Student: How does a binder grip a helical surface where exposed leucines lie among lysines, arginine and acidic residues? It has to cover the greasy part while leaving the charges with water or a partner. The target here is a Cro/C1-type helix-turn-helix DNA-binding protein from Bacteroidota, possibly a single domain of it, and the binder is a nanobody.

The target sequence is: MEKELNEIKKQLTARIHLVFLKDFNGNKTLFARTVGCDEKAIRLLFDFGQGMSLNLLLKISRAIGKTPSELLDGLALPHDVEVPLPNKRKPTKKG

The starting nanobody is: QVQLQESGGGLVQPGGSLRLSCAASGFTFSTYYMSWVRQAPGEGREWVSTISSDGSKTYYADSVKGRFTIARDNVKNTLYLLMDSLKSDDTAVYYCARLDDSPRGRFYWGQGTQVTVSS

Predicted structure:
Amino acid sequence: MEKELNEIKKQLTARIHLVFLKDFNGNKTLFARTVGCDEKAIRLLFDFGQGMSLNLLLKISRAIGKTPSELLDGLALPHDVEVPLPNKRKPTKKG
Amino acid sequence: QVQLQESGGGLVQPGGSLRLSCAASGFTFSTYYMSWVRQAPGEGREWVSTISSDGSKTYYADSVKGRFTIARDNVKNTLYLLMDSLKSDDTAVYYCARLDDSPRGRFYWGQGTQVTVSS
Repeated sequence: MEKELNEIKKQLTARIHLVFLKDFNGNKTLFARTVGCDEKAIRLLFDFGQGMSLNLLLKISRAIGKTPSELLDGLALPHDVEVPLPNKRKPTKKG
Repeated sequence: QVQLQESGGGLVQPGGSLRLSCAASGFTFSTYYMSWVRQAPGEGREWVSTISSDGSKTYYADSVKGRFTIARDNVKNTLYLLMDSLKSDDTAVYYCARLDDSPRGRFYWGQGTQVTVSS
């Protein structure tokens, strides 16, 4: 479980890092400004293996022009996680 | 299937030089960006360098800029890292990585090659 989670985090970070290199020419200051975060947050993000908050993911998604769904596409835990639904009137959304 | 096999690591004195190689197979090497990353004992993985698919653009972490050179040979499907002016802080396992900017693309890492800089 922890190894699979760490791999997903590394893959997500690597996808973002590639856009950072290609579209921002590796400029951390410009990237952080466009994302709307401080440069320290970008440095910590690119330490590969750090998770990111949903808020940071959404800000990055907006800044680079890719939806969270595009960034996470194909990145899933190898196990199915079944959550019993006490009521089927409204489906539970889980990422 | 994607295979990445690093080689060329070893023990070297400070100020010395090494050339790392990464033999790639199971994919069209010339269409992918490639990277070197490293991991020192007890540390997370640190990005070192990236080269574009045709080799026209190279990128370096500040810690290695001016000392390391990334190169590729798209005929031999081989990635290189030329390391000069090595310091003890460069001691790490070095991994070759295939980058993929396609939808659902995944990064692949090899098993790594050990570089030890020690007097």

Tutor: Every structure we discuss is modelled, and every effect on binding is predicted from those models rather than measured. Numbering runs sequentially along each chain, without an antibody scheme.

At the start, the binder's Y33, L99, D101 and F107 surround target L18, while its W47, T50 and Y59 meet target L21. Its CDR3 loop also makes polar contacts with the target's Q11, R15, K22, D73 and G74. Each variant is made from the best design so far and compared with it.

Student: What does R106→W do in CDR3?

Tutor: It underperforms in silico. The arginine lies against target Q11 and hydrogen-bonds to the backbone of target G74. With tryptophan, the binder has no reliable modelled placement, so it is only an inference that a rigid ring cannot stand in for the long, flexible donor.

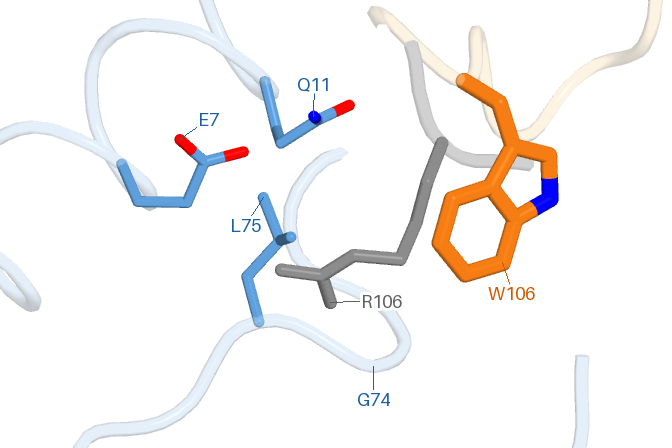
R106→W is shown near target E7, Q11, G74 and L75, with the old side chain gray, the new one orange and target residues blue. In every panel, a dashed line is a polar contact in that particular model; the text counts only contacts that most of the models share.

Student: And a small polar residue there, R106→S?

Tutor: That is also a poorer predicted binder. Serine only grazes target Q11, and the hydrogen bond to target G74 is gone. It is probably too short to cover the distance that arginine spans.

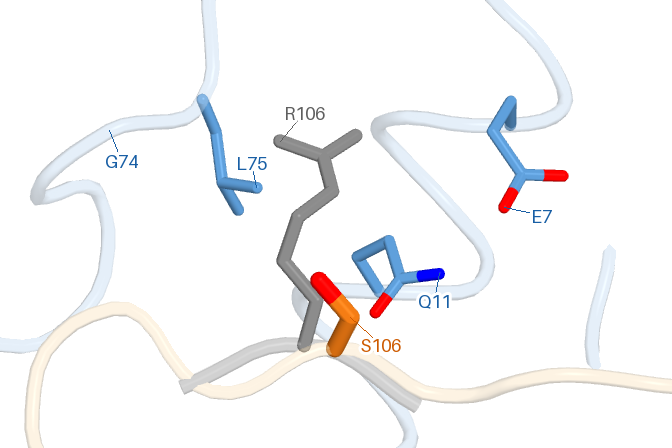
R106→S is shown with target E7, Q11, G74 and L75.

Student: What about Y33→E in CDR1?

Tutor: It is computed to be strongly unfavorable. The tyrosine rests on target L18 and K22. Glutamate might seem a natural partner for lysine, but it gives up a broad ring that can cover leucine. That explanation is tentative, because this variant's position on the target is uncertain.

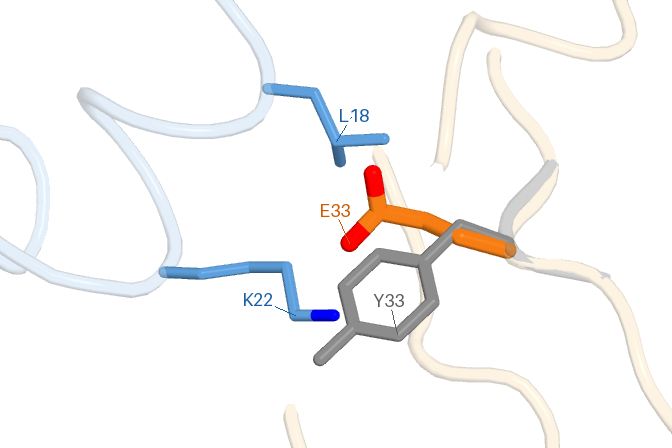
Y33→E is laid onto the earlier design's pose, beside target L18 and K22.

Student: Suppose two CDR3 neighbors change together, R106→P/F107→Y.

Tutor: The pair underperforms in silico. Alongside the arginine's contacts, the original phenylalanine touches target A14, R15 and L18, and its backbone hydrogen-bonds to target Q11. Proline restricts the loop and tyrosine adds a hydroxyl, but no dependable arrangement emerges, and neither replacement can be blamed alone.

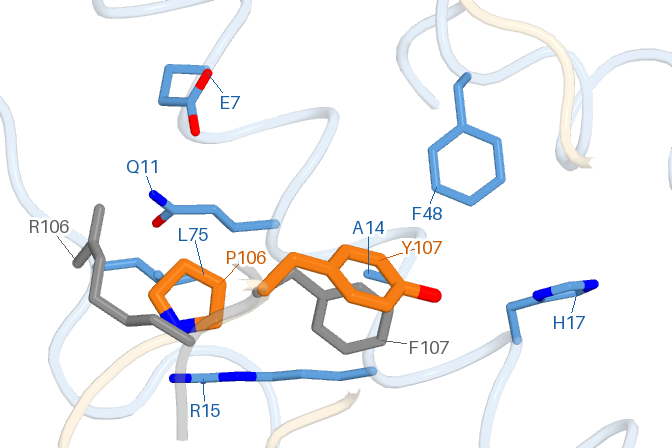
R106→P/F107→Y is shown among target residues including Q11, A14, R15 and H17.

Student: How does F107→V fare?

Tutor: It is a better predicted binder and becomes the best design so far. Valine keeps the backbone hydrogen bond to target Q11 and the contact with A14, while giving up R15 and L18. Lost contacts do not explain a gain, though a compact, branched side chain may sit more easily against this helix.

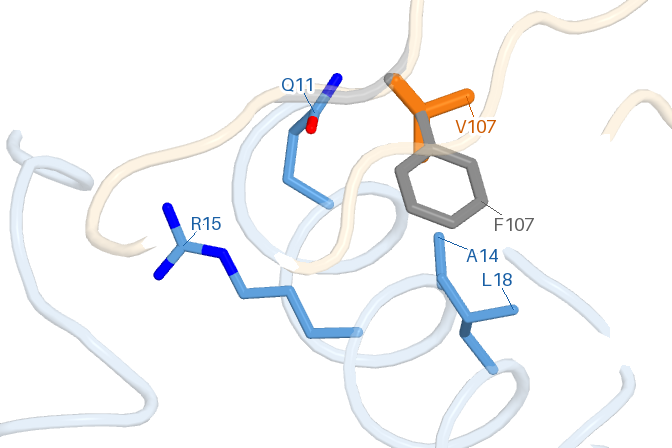
F107→V is shown against target Q11, A14, R15 and L18.

Student: With V107 in place, what comes of D101→K/R104→Y in CDR3?

Tutor: This variant underperforms badly in silico. Binder D101 forms a salt bridge with target K22, and binder R104 forms one with target D73. The replacements remove both pairings and may bring lysine near lysine. The new geometry is unresolved, so repulsion is only a possibility.

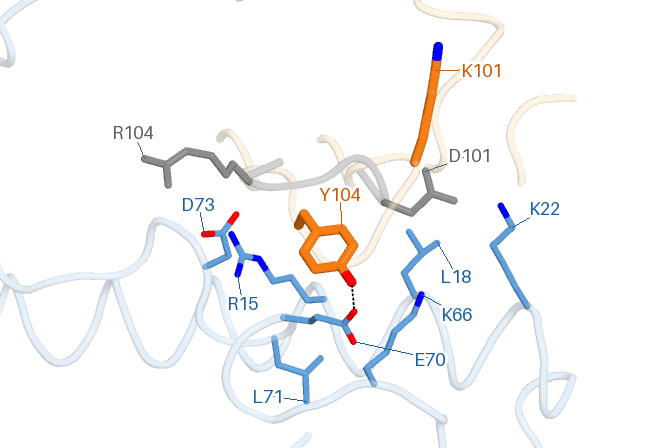
D101→K/R104→Y is shown with target residues including R15, L18, K22 and D73.

Student: What happens with G105→Y, in the same loop?

Tutor: The result is a far poorer predicted binder. Glycine's backbone hydrogen bond to target R15 survives, and tyrosine adds packing against target R15, V19 and K66, plus a hydrogen bond to K66. These contacts do not account for the loss. Perhaps the loop needs a backbone shape that glycine adopts more easily.

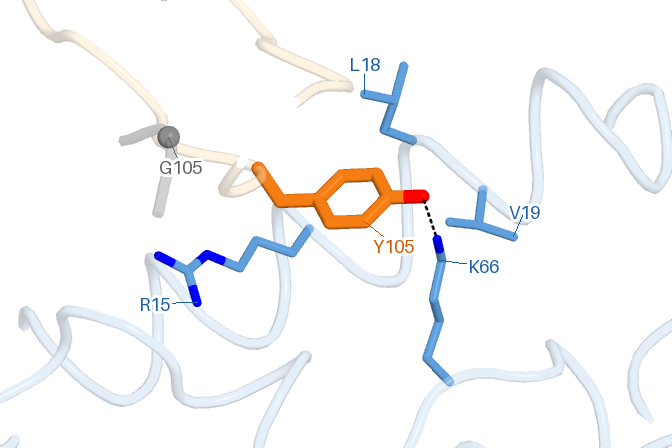
G105→Y is shown beside target R15, L18, V19 and K66.

Student: And R104→Y by itself?

Tutor: It is computed to be unfavorable. Tyrosine hydrogen-bonds to target D73 and lies against D73 and G74, but the salt bridge is lost. A bulky residue here may be costly when it has no charge to offer in return.

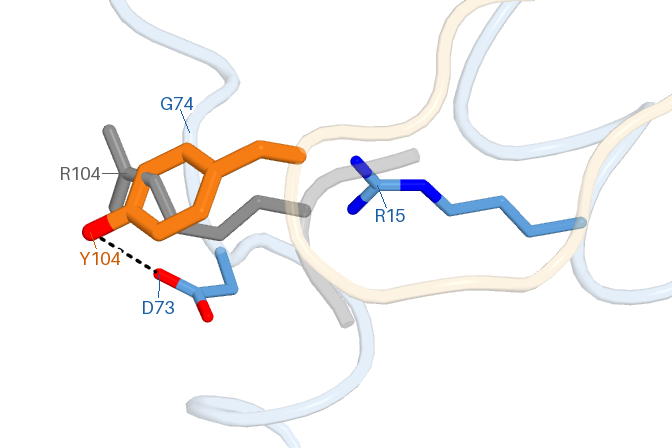
R104→Y is shown near target R15, D73 and G74.

Student: What does D101→Y give?

Tutor: A much poorer predicted binder. Aspartate touches target L18 while pairing with target K22, and the tyrosine variant cannot be placed with confidence. Both variants that remove this aspartate fare very poorly, which suggests that a short acid suits the spot beside the lysine.

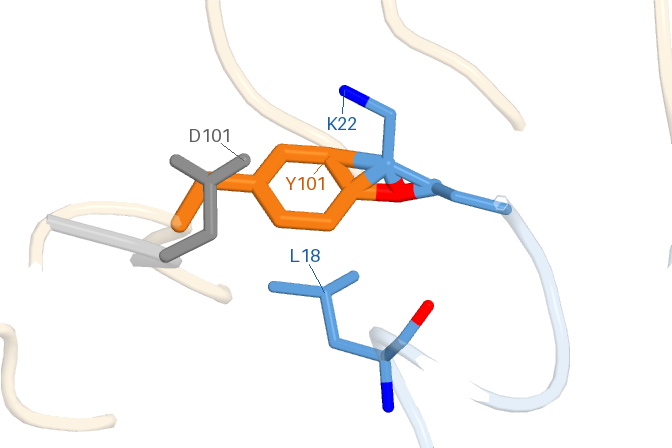
D101→Y is shown with target L18 and K22.

Student: Over in CDR2, how about T50→L?

Tutor: Leucine underperforms threonine in silico. Both rest against target L21, so the contacts offer no clear reason. The space may suit a smaller residue, and extra hydrophobic surface helps only where it fits.

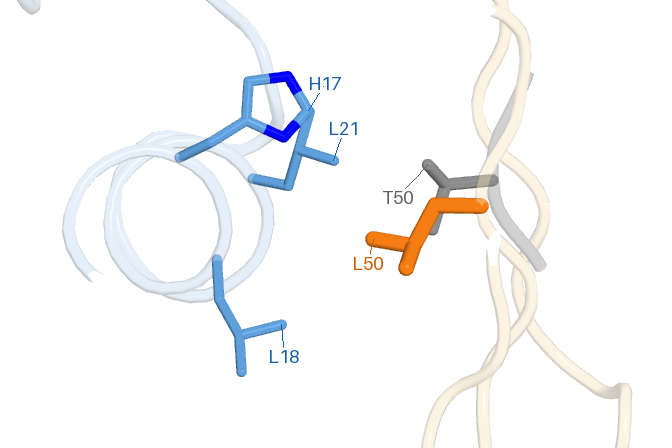
T50→L is shown facing target H17, L18 and L21.

Student: Back in CDR3, what is the effect of D100→L?

Tutor: It is computed to be highly unfavorable. The aspartate only brushes target L18, yet with leucine the complex has no trustworthy geometry. Direct contact explains little here. The aspartate might instead support the loop's shape or favor exposure to water.

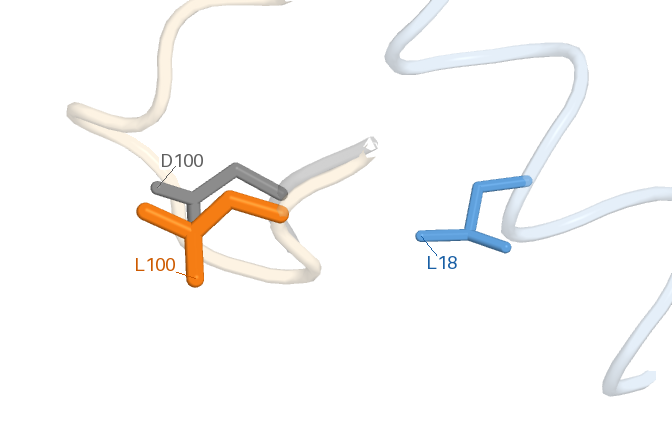
D100→L is shown near target L18.

Student: And leucine's isomer, with D100→I?

Tutor: That too underperforms the best design so far in silico, though less severely. Isoleucine makes the same glancing contact with target L18 as aspartate. It seems to sacrifice a polar group without gaining useful packing, so D100 stays.

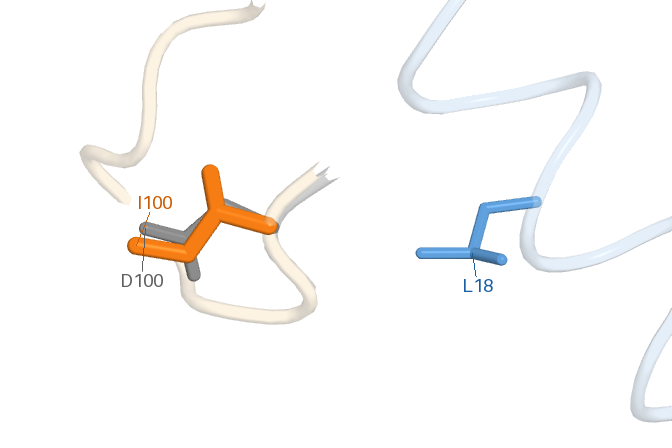
D100→I is shown near target L18.

Student: What if a side chain is removed altogether, with R104→G?

Tutor: This variant outperforms the best design so far in silico, and G104 is carried forward with V107. The salt bridge to target D73 gives way to a backbone hydrogen bond with the same residue. Elsewhere, the binder's framework W109 gains a hydrogen bond to target E7. Since tyrosine also drops the charge but loses ground, glycine's small size or flexibility may be what lets the loop settle.

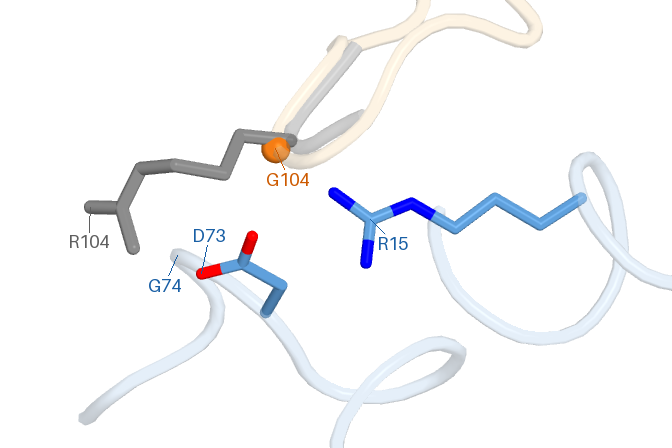
R104→G is shown with target R15, D73 and G74.

Student: On that background, what does Y59→K do in CDR2?

Tutor: It makes a far poorer predicted binder. Lysine keeps tyrosine's contact with target L21, and also reaches target N25 and hydrogen-bonds to its backbone. The added contacts leave the loss unexplained, although a thin, charged chain plausibly covers leucine less well than a ring does.

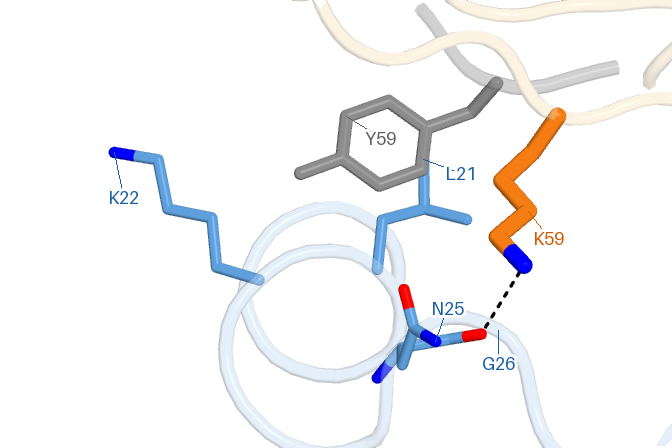
Y59→K is shown beside target L21, K22, N25 and G26.

Student: How does Y33→E behave now that CDR3 has changed?

Tutor: Again it is computed to be strongly unfavorable. This time glutamate forms a salt bridge with target K22, but the ring's packing on L18 and K22 disappears, as does the bond from binder W109 to target E7. The new charge pair apparently cannot repay those losses.

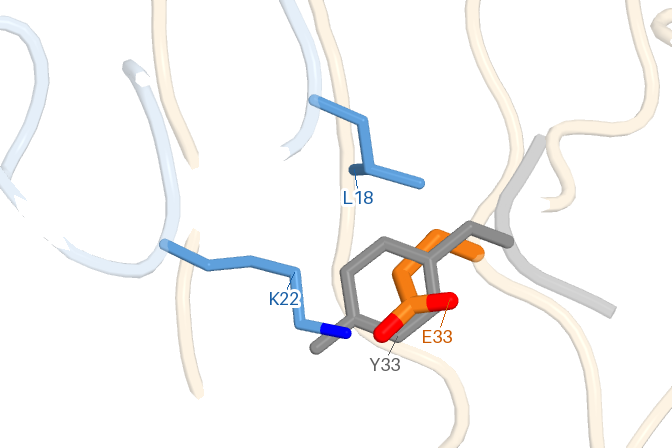
Y33→E is shown with target L18 and K22.

Student: What about Y59→W/R106→S?

Tutor: The pair performs about the same in silico, and the best design so far stays as it is. Tryptophan keeps contact with target L21 and adds a hydrogen bond to N25, while serine nearly loses arginine's contact with target Q11. A gain might be offsetting a loss, but serine's earlier cost comes from a different CDR3, so that is uncertain.

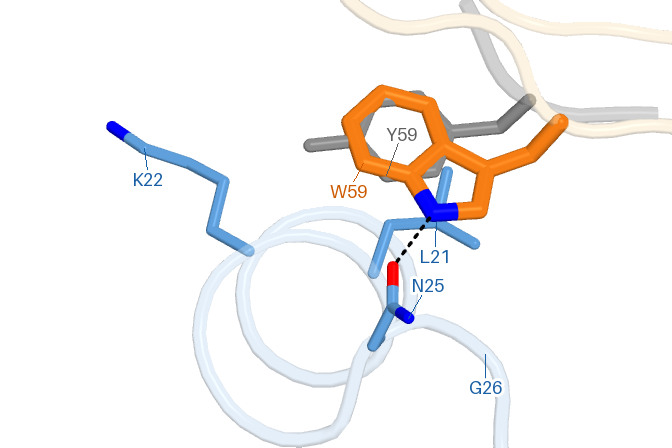
Y59→W is shown near target L21, K22, N25 and G26.

Student: How does G105→W fare in CDR3?

Tutor: It underperforms by a wide margin in silico. The backbone hydrogen bond to target R15 remains, and tryptophan adds packing against target R15, K66 and L71. As with tyrosine here, the extra contacts do not explain the loss. Two large rings giving the same result suggest that this position needs glycine's small size or backbone freedom.

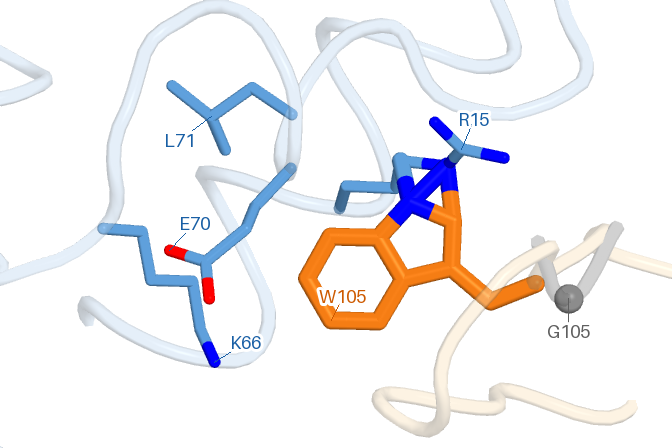
G105→W is shown with target R15, K66, E70 and L71.

Student: And Y59→F/L99→Y, spanning CDR2 and CDR3?

Tutor: Together they give a better predicted binder, and both are kept. Phenylalanine extends the contact from target L21 to N25 and G26. Tyrosine retains leucine's contact with target L18, and adds packing and a hydrogen bond to H17. Binder W109 also comes to lie against target K10. Both rings seem to suit the polar border of the leucine patch, but neither is tested alone, so the credit cannot be divided.

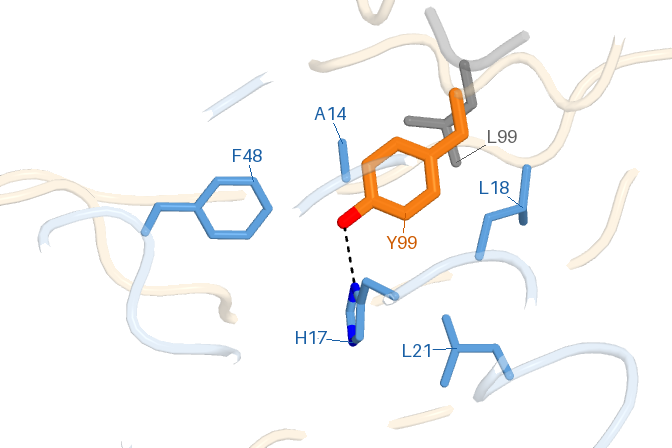
L99→Y is shown with target A14, H17, L18, L21 and F48.

Student: Which design comes out best overall?

Tutor: The one carrying Y59→F/L99→Y/R104→G/F107→V. It is a far better predicted binder than the start, with moderate confidence in its modelled interface.

Its sequence is: QVQLQESGGGLVQPGGSLRLSCAASGFTFSTYYMSWVRQAPGEGREWVSTISSDGSKTFYADSVKGRFTIARDNVKNTLYLLMDSLKSDDTAVYYCARYDDSPGGRVYWGQGTQVTVSS

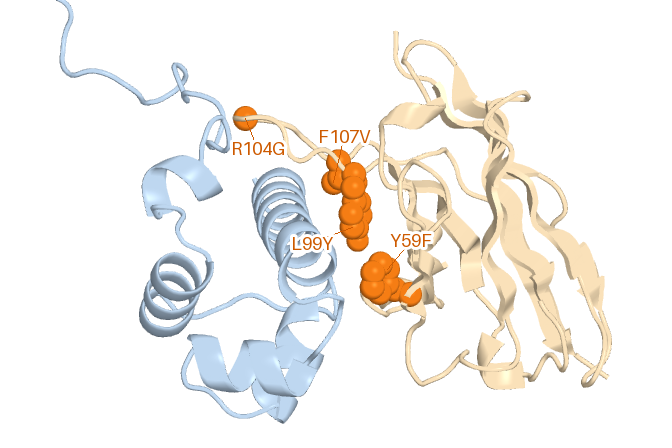
The whole final complex is shown with the target pale blue, the binder pale orange and the side chains that differ from the start as orange spheres.

Student: So what does this target want from a binder?

Tutor: The predictions favor aromatic cover over the target's leucines, with polar partners around the edge. Binder Y33 covers target L18 and K22, Y99 spans target L18 and H17, and F59 lies over target L21, where threonine at binder position 50 is preferred to leucine. Binder D101 supplies an acid for target K22, and the long R106 reaches target Q11 and G74. In the binder's framework, W47 meets target H17, D62 pairs with target K28, and W109 touches target E7, K10 and F48, though no variant tests these three.

Elsewhere in CDR3, the predictions favor small residues: glycines at 104 and 105, whose backbones both hydrogen-bond to target R15 in the final model, and a compact valine at 107 against target Q11 and A14. They disfavor trading the rings at binder positions 33 and 59 for charged chains, replacing the aspartates at 100 and 101, and putting bulky rings at 104 to 106, even where those rings add contacts.